# A nanobody against the helix and strand edge of an ABM domain

A valine near the end of a helix marks this site on an ABM domain-containing protein from Actinomycetes, offering a binder both a nonpolar side chain and an accessible backbone. Every structure and binding effect described here was predicted by computation, not measured.

Target: MDRPCTLTSWRVLPGQVDAFLDTARQLAEVLRQLPGAPGNLTLIQSVEDPAVFHSIGWFHSEGELEAMRRDTAARQLLEHLVTLSAECRPSAHRVIYPDR

Starting nanobody (VHH): QVQLVESGGGLVQAGGSLRLSCAASGSTSSIGSMGWYRQAPGKQRDFLAVIKRDGSTDYADSVKGRFTISRDNAKNTAYLQMNSLKVEDTAVYYCAAVQFPGEPSQYWGQGTQVTVSS

Backbone model:
Amino acid sequence: MDRPCTLTSWRVLPGQVDAFLDTARQLAEVLRQLPGAPGNLTLIQSVEDPAVFHSIGWFHSEGELEAMRRDTAARQLLEHLVTLSAECRPSAHRVIYPDR
Amino acid sequence: QVQLVESGGGLVQAGGSLRLSCAASGSTSSIGSMGWYRQAPGKQRDFLAVIKRDGSTDYADSVKGRFTISRDNAKNTAYLQMNSLKVEDTAVYYCAAVQFPGEPSQYWGQGTQVTVSS
């Protein structure tokens, strides 16, 4: 029920979409390798504006989210995504449905 | 919670040099990467250079070899040394910083004008 997830909206700088996608793939791999229950990353792109992306980070507990936030490799990849973007708007959420 | 102030912009002749500074204030202990960007009139903002807290750097191809980013972590300040300036380098230059811990936050300065005359 109270599984945390993160939602971040990105506007990627001109010419940086390929680097952004490559960095996001690396972040997804790091999340899958976190100790305990692995996290997951979903990345979607706006059909109306191809520079706009939304990422959703899925975690099994607040402890796993905090582990990601302190993981050096994950933090460096997140920083890199921010540096490739004109805008970055993070927000934290709880999973309401499905309730499992 | 982080404020960024750029300085060092101005008018310079082509071939000349200029050094920009970006001073961070507020909750600065959690700043990770700092970077420089620019926006020419009628154009979108472009990436120029980034420097991480550990000192590693990356540059856009358009400025590689001419521009050097550096930082002084004790002063929470990033610098952009711009050499061999060209008229096409004319733009407003912006500093940005990424703050941790938690979800990454991006902060922008208000910009400093650089004008390169031929």

With each chain numbered sequentially, that valine is target V82. The binder's CDR3 initially surrounded it with V98, P104 and Q106, while F100 lay farther along the helix and E103 reached target R69. Binder S33 hydrogen-bonded to target E79, and framework Y37 to the backbone of target T83. Each step modified the baseline, meaning the best design so far.

## 1. E103R

E103R gave a large predicted loss. The glutamate had formed a salt bridge with target R69, rested against P90 and S91, and hydrogen-bonded to the A92 backbone. The variant could not be placed reliably, so charge repulsion in this version of the loop is only a possible explanation.

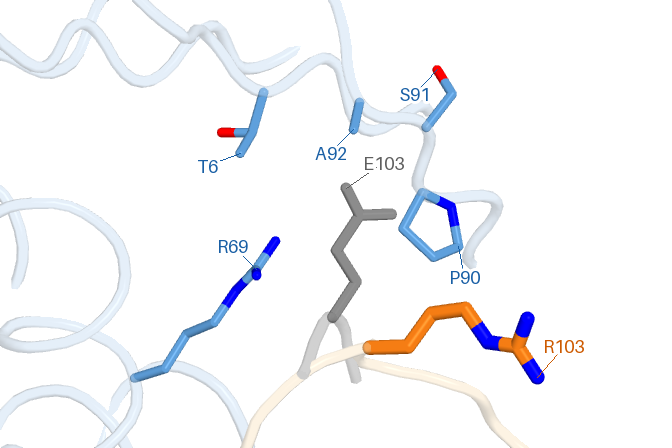
E103R overlaid on the baseline pose, with the old side chain gray, the new one orange, and target residues including R69, P90 and A92 blue. In every panel, a dashed line is a polar contact in that particular model; some don't hold up in repeat predictions, and the text doesn't count them.

## 2. S33Y+D54N+D58S

With S33Y+D54N+D58S, the nanobody was predicted to bind much more weakly. Tyrosine replaced the small serine bonded to target E79, perhaps crowding the helix. Binder D54 had no consistent partner and D58 only grazed target H80, but neither could be excluded as a cause.

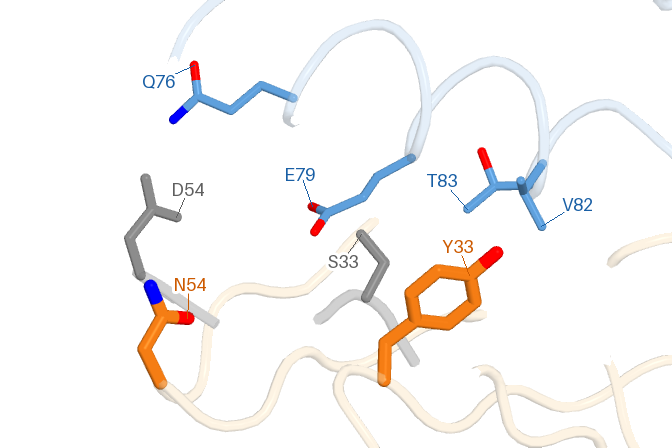
S33Y and D54N with target Q76, E79, V82 and T83.

## 3. G32L+D54Y+F100L

A large predicted loss followed G32L+D54Y+F100L. The F100 ring had covered target R75, L78 and E79, a surface leucine may fill less well. The other substitutions added bulk where contact had been marginal, and no dependable pose emerged to show their effects.

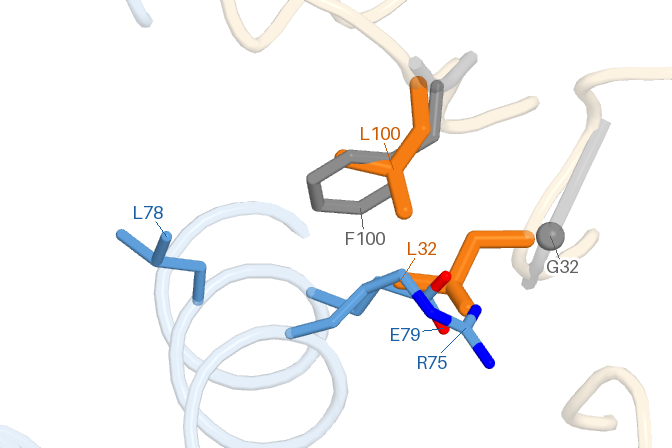
F100L and G32L overlaid on the baseline pose beside target R75, L78 and E79.

## 4. F100K+E103Q+Q106W

F100K+E103Q+Q106W was predicted to bind far more weakly. It removed the ring lying on the target helix, the charge paired with target R69, and the glutamine bonded to the backbone of target V82 and S85. Any of these could have mattered.

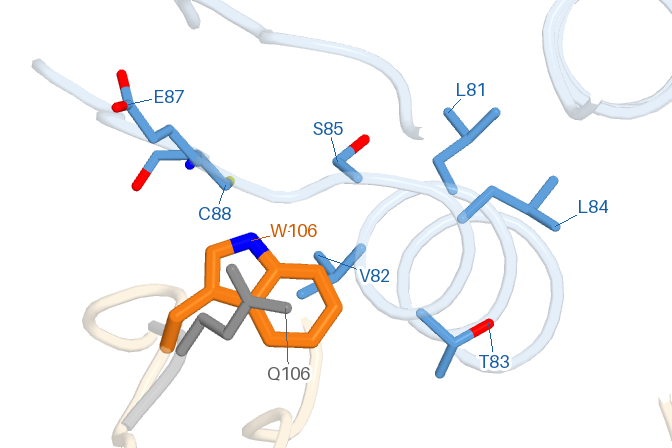
Q106W overlaid on the baseline pose near target V82, S85 and E87.

## 5. V98I

V98I alone produced a large predicted loss. Valine had sat against target E79 and V82, and isoleucine adds just a methylene group, yet the modelled placement became uncertain. The contacts do not explain so strong a response.

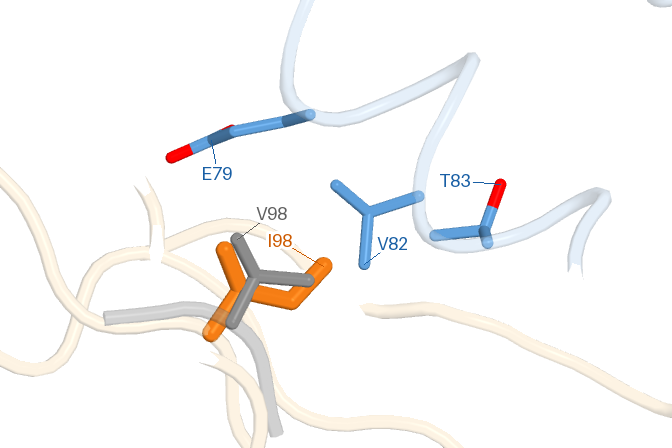
V98I beside target E79, V82 and T83.

## 6. V98L+F100Y+G102Q

For V98L+F100Y+G102Q, the predicted loss was large. Binder V98 and F100 had both leaned on target E79, while G102 brushed R69. Reshaping that packing while giving up glycine's flexibility may have disturbed CDR3, though no trustworthy pose confirmed it.

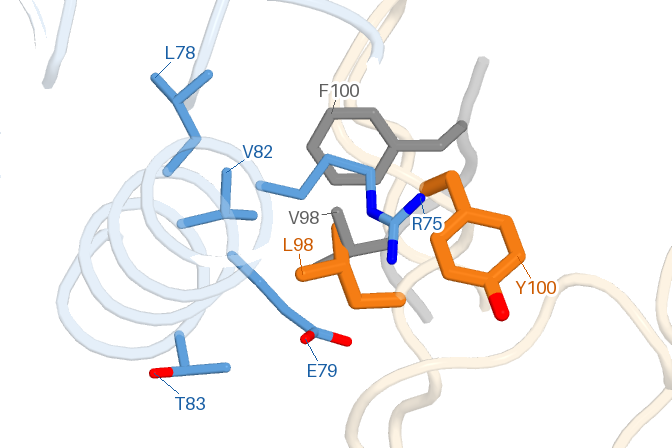
F100Y and V98L with target R75, L78, E79 and V82.

## 7. S33V+G102K+E103V

The S33V+G102K+E103V variant was predicted to bind much more weakly. Valine side chains could reproduce neither the serine's hydrogen bond to target E79 nor the glutamate's salt bridge to R69. Those changes plausibly contributed, but could not be separated from the added lysine.

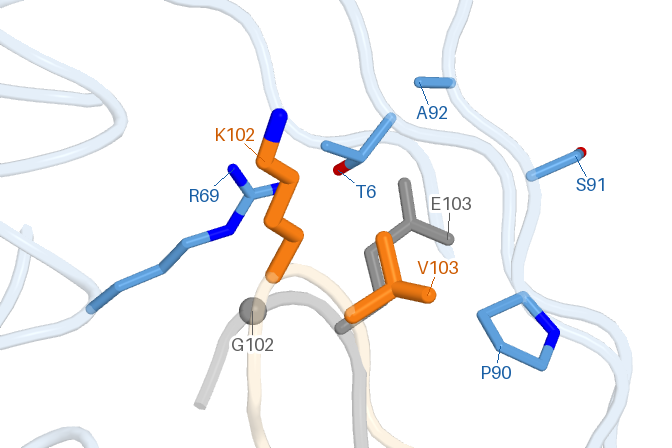
E103V and G102K near target R69, P90, S91 and A92.

## 8. G32K+V98L+Q106N

G32K+V98L+Q106N brought a large predicted loss. Binder V98 and Q106 had both touched target V82. Leucine branches differently from valine, and asparagine may be too short to reach the backbone that glutamine held, although the variant's own contacts remained uncertain.

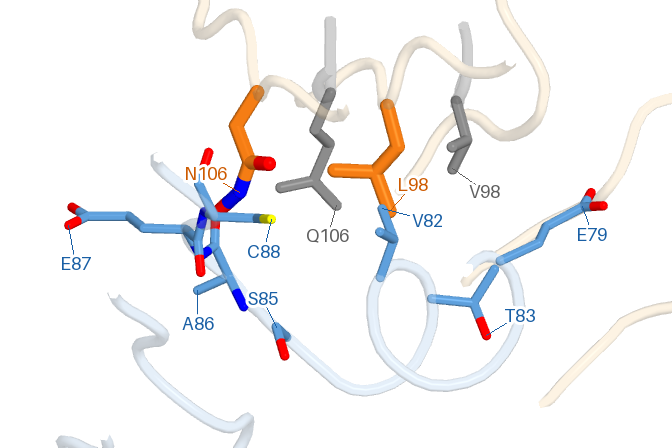
Q106N and V98L with target E79, V82 and S85.

## 9. S33P+D54S+P104E

Combining S33P+D54S+P104E led to a large predicted loss, leaving the starting design as the baseline. P104 had nestled against target L78 and V82, a nonpolar patch probably unsuited to a carboxylate. Proline at 33 also removed the hydroxyl available to target E79.

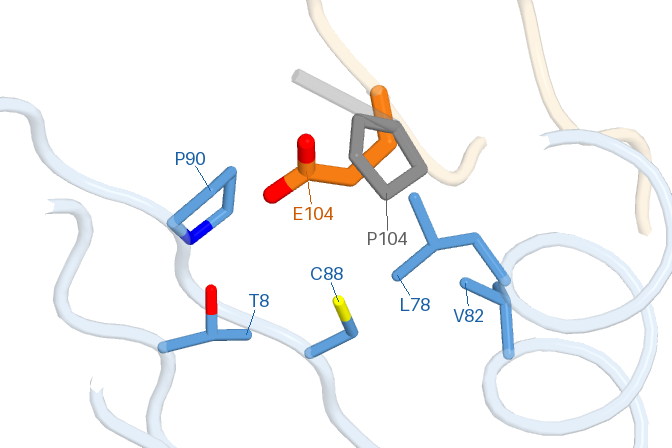
P104E overlaid on the baseline pose near target L78, V82 and P90.

## 10. K52R+V98I+Q106R

K52R+V98I+Q106R was predicted to bind more tightly and became the baseline. Where K52 had lacked a stable partner, R52 lay against target Q76 and hydrogen-bonded to H80. R106 kept the bonds to the target backbone at V82 and S85 and added A86, as suits a guanidinium group, which can donate to several carbonyls. I98 retained the valine's contacts.

The framework adjusted too: binder Y37 settled against target T83, and F47 against T83 and L84, while W108 lost its packing with A86. Since V98I alone had been a predicted loss, the arginines probably supplied the gain or changed how isoleucine fitted.

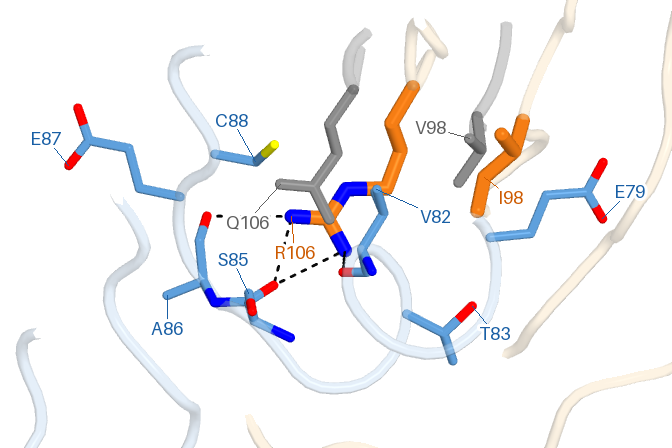
Q106R and V98I with target E79, V82, S85 and A86.

## 11. S33I+V50Y+E103D

S33I+V50Y+E103D caused a large predicted loss. Isoleucine lacks the serine hydroxyl that suited target E79, tyrosine may have been too large for the valine's place against T83, and aspartate shortened the reach toward R69. Without a reliable pose, their shares stayed unresolved.

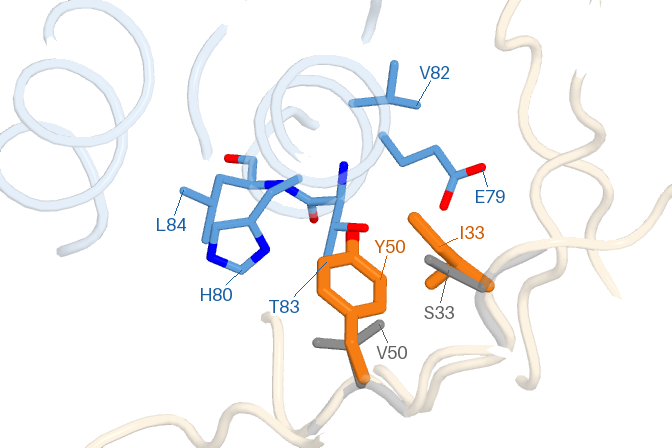
V50Y and S33I overlaid on the baseline pose beside target E79, H80 and T83.

## 12. P101L

P101L yielded a predicted gain and was carried forward. Neither residue touched the target consistently, and binder R52 lost its packing against target Q76, so the contacts do not account for it. Removing proline may have let CDR3 relax.

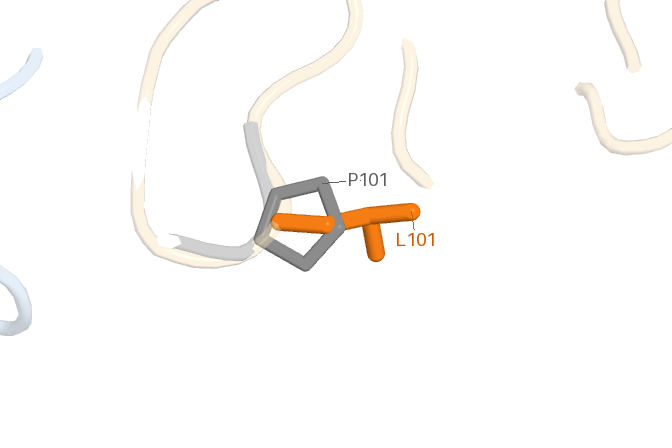
P101L, with no target residue near enough to draw.

## 13. G102R+E103R+S105T

With G102R+E103R+S105T, the design was predicted to bind more tightly, making it the new baseline. R102 formed a salt bridge with target E66, and the backbone of binder F100 gained a hydrogen bond to target R75. R103 rested against target P90, whereas position 105 still had no regular contact. Both arginines lay near the like charge of target R69.

E103R had been a large predicted loss in step 1, but by now E103 merely skimmed P90 and no longer paired with R69. There was perhaps less to lose, although no single substitution can be credited.

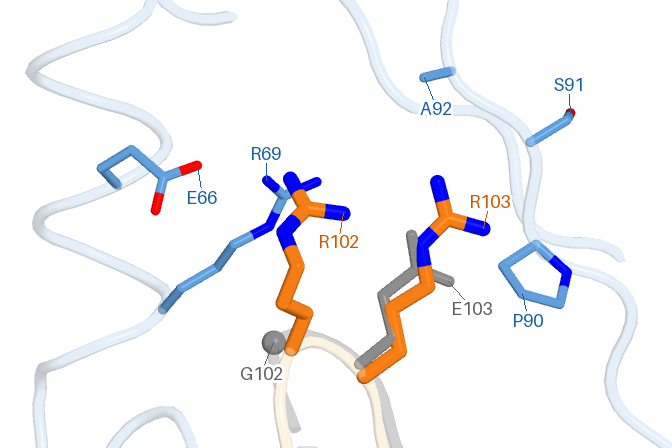
G102R and E103R with target E66, R69 and P90.

## 14. I98R

The result of I98R was a large predicted loss. Isoleucine had fitted against target E79 and V82, and the variant found no convincing pose. Despite the nearby glutamate, this space probably could not accommodate a long, charged side chain.

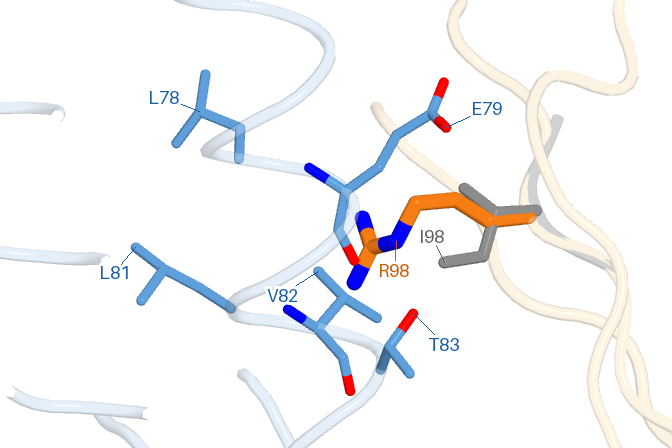
I98R overlaid on the baseline pose near target L78, E79 and V82.

## 15. R102E

R102E left predicted binding essentially unchanged, and the baseline kept arginine. Glutamate traded the salt bridge with target E66 for packing and a salt bridge with R69. With opposite charges side by side, the target apparently offered a partner for either sign.

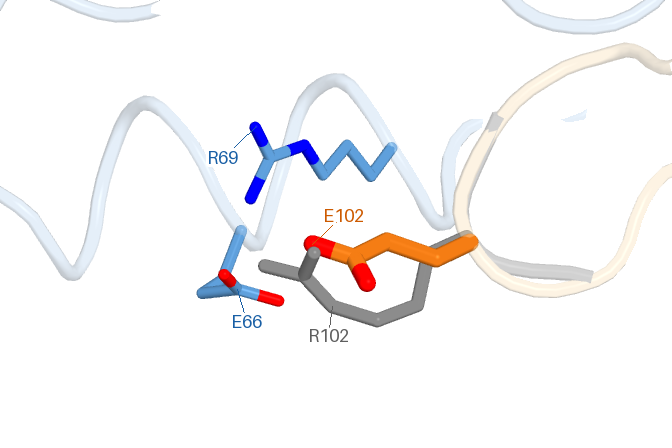
R102E with target E66 and R69.

## 16. D54A

D54A was predicted to bind far more weakly. The aspartate had made only glancing contact with target Q76, which does not explain why the variant lacked a credible pose. It may have supported the shape of CDR2 or the binder's charge balance.

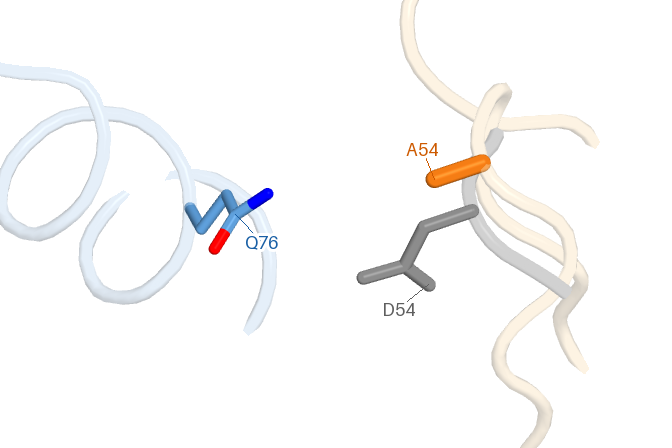
D54A beside target Q76.

## What this target wants from a binder

The best design came from step 13. It carried K52R+V98I+P101L+G102R+E103R+S105T+Q106R and was predicted to bind far more tightly than the start, with a confidently modelled interface.

Final nanobody: QVQLVESGGGLVQAGGSLRLSCAASGSTSSIGSMGWYRQAPGKQRDFLAVIRRDGSTDYADSVKGRFTISRDNAKNTAYLQMNSLKVEDTAVYYCAAIQFLRRPTRYWGQGTQVTVSS

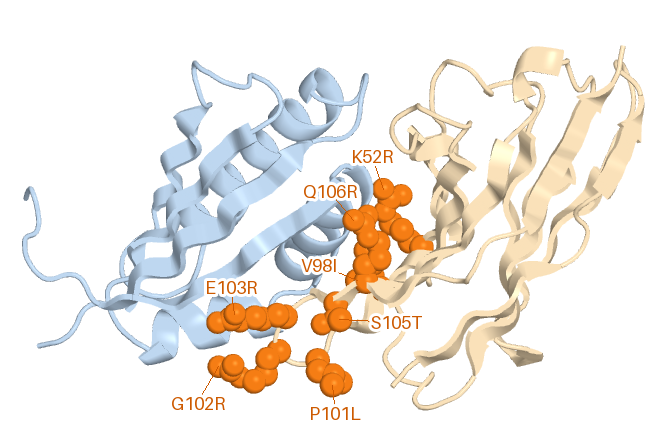
The whole final complex, with the target pale blue, the binder pale orange and side chains that differ from the start as orange spheres.

The predictions favored nonpolar cover along the target helix: binder F100 over R75, L78 and E79, I98 and P104 against V82, and Y37, F47 and V50 around T83. Polar groups bordered this patch, with a small S33 bonding to target E79, R52 to H80, and a long donor, R106, to the backbone of V82, S85 and A86. Binder position 102 accepted either charge, and leucine was preferred to proline at 101.

The predictions disfavored arginine at binder position 98 and alanine in place of D54. Every variant replacing S33, V50, F100 or P104 also fared poorly, though always alongside other substitutions. V98I and E103R were each large predicted losses alone yet belonged to the best design, so they were favored only in the company of other changes.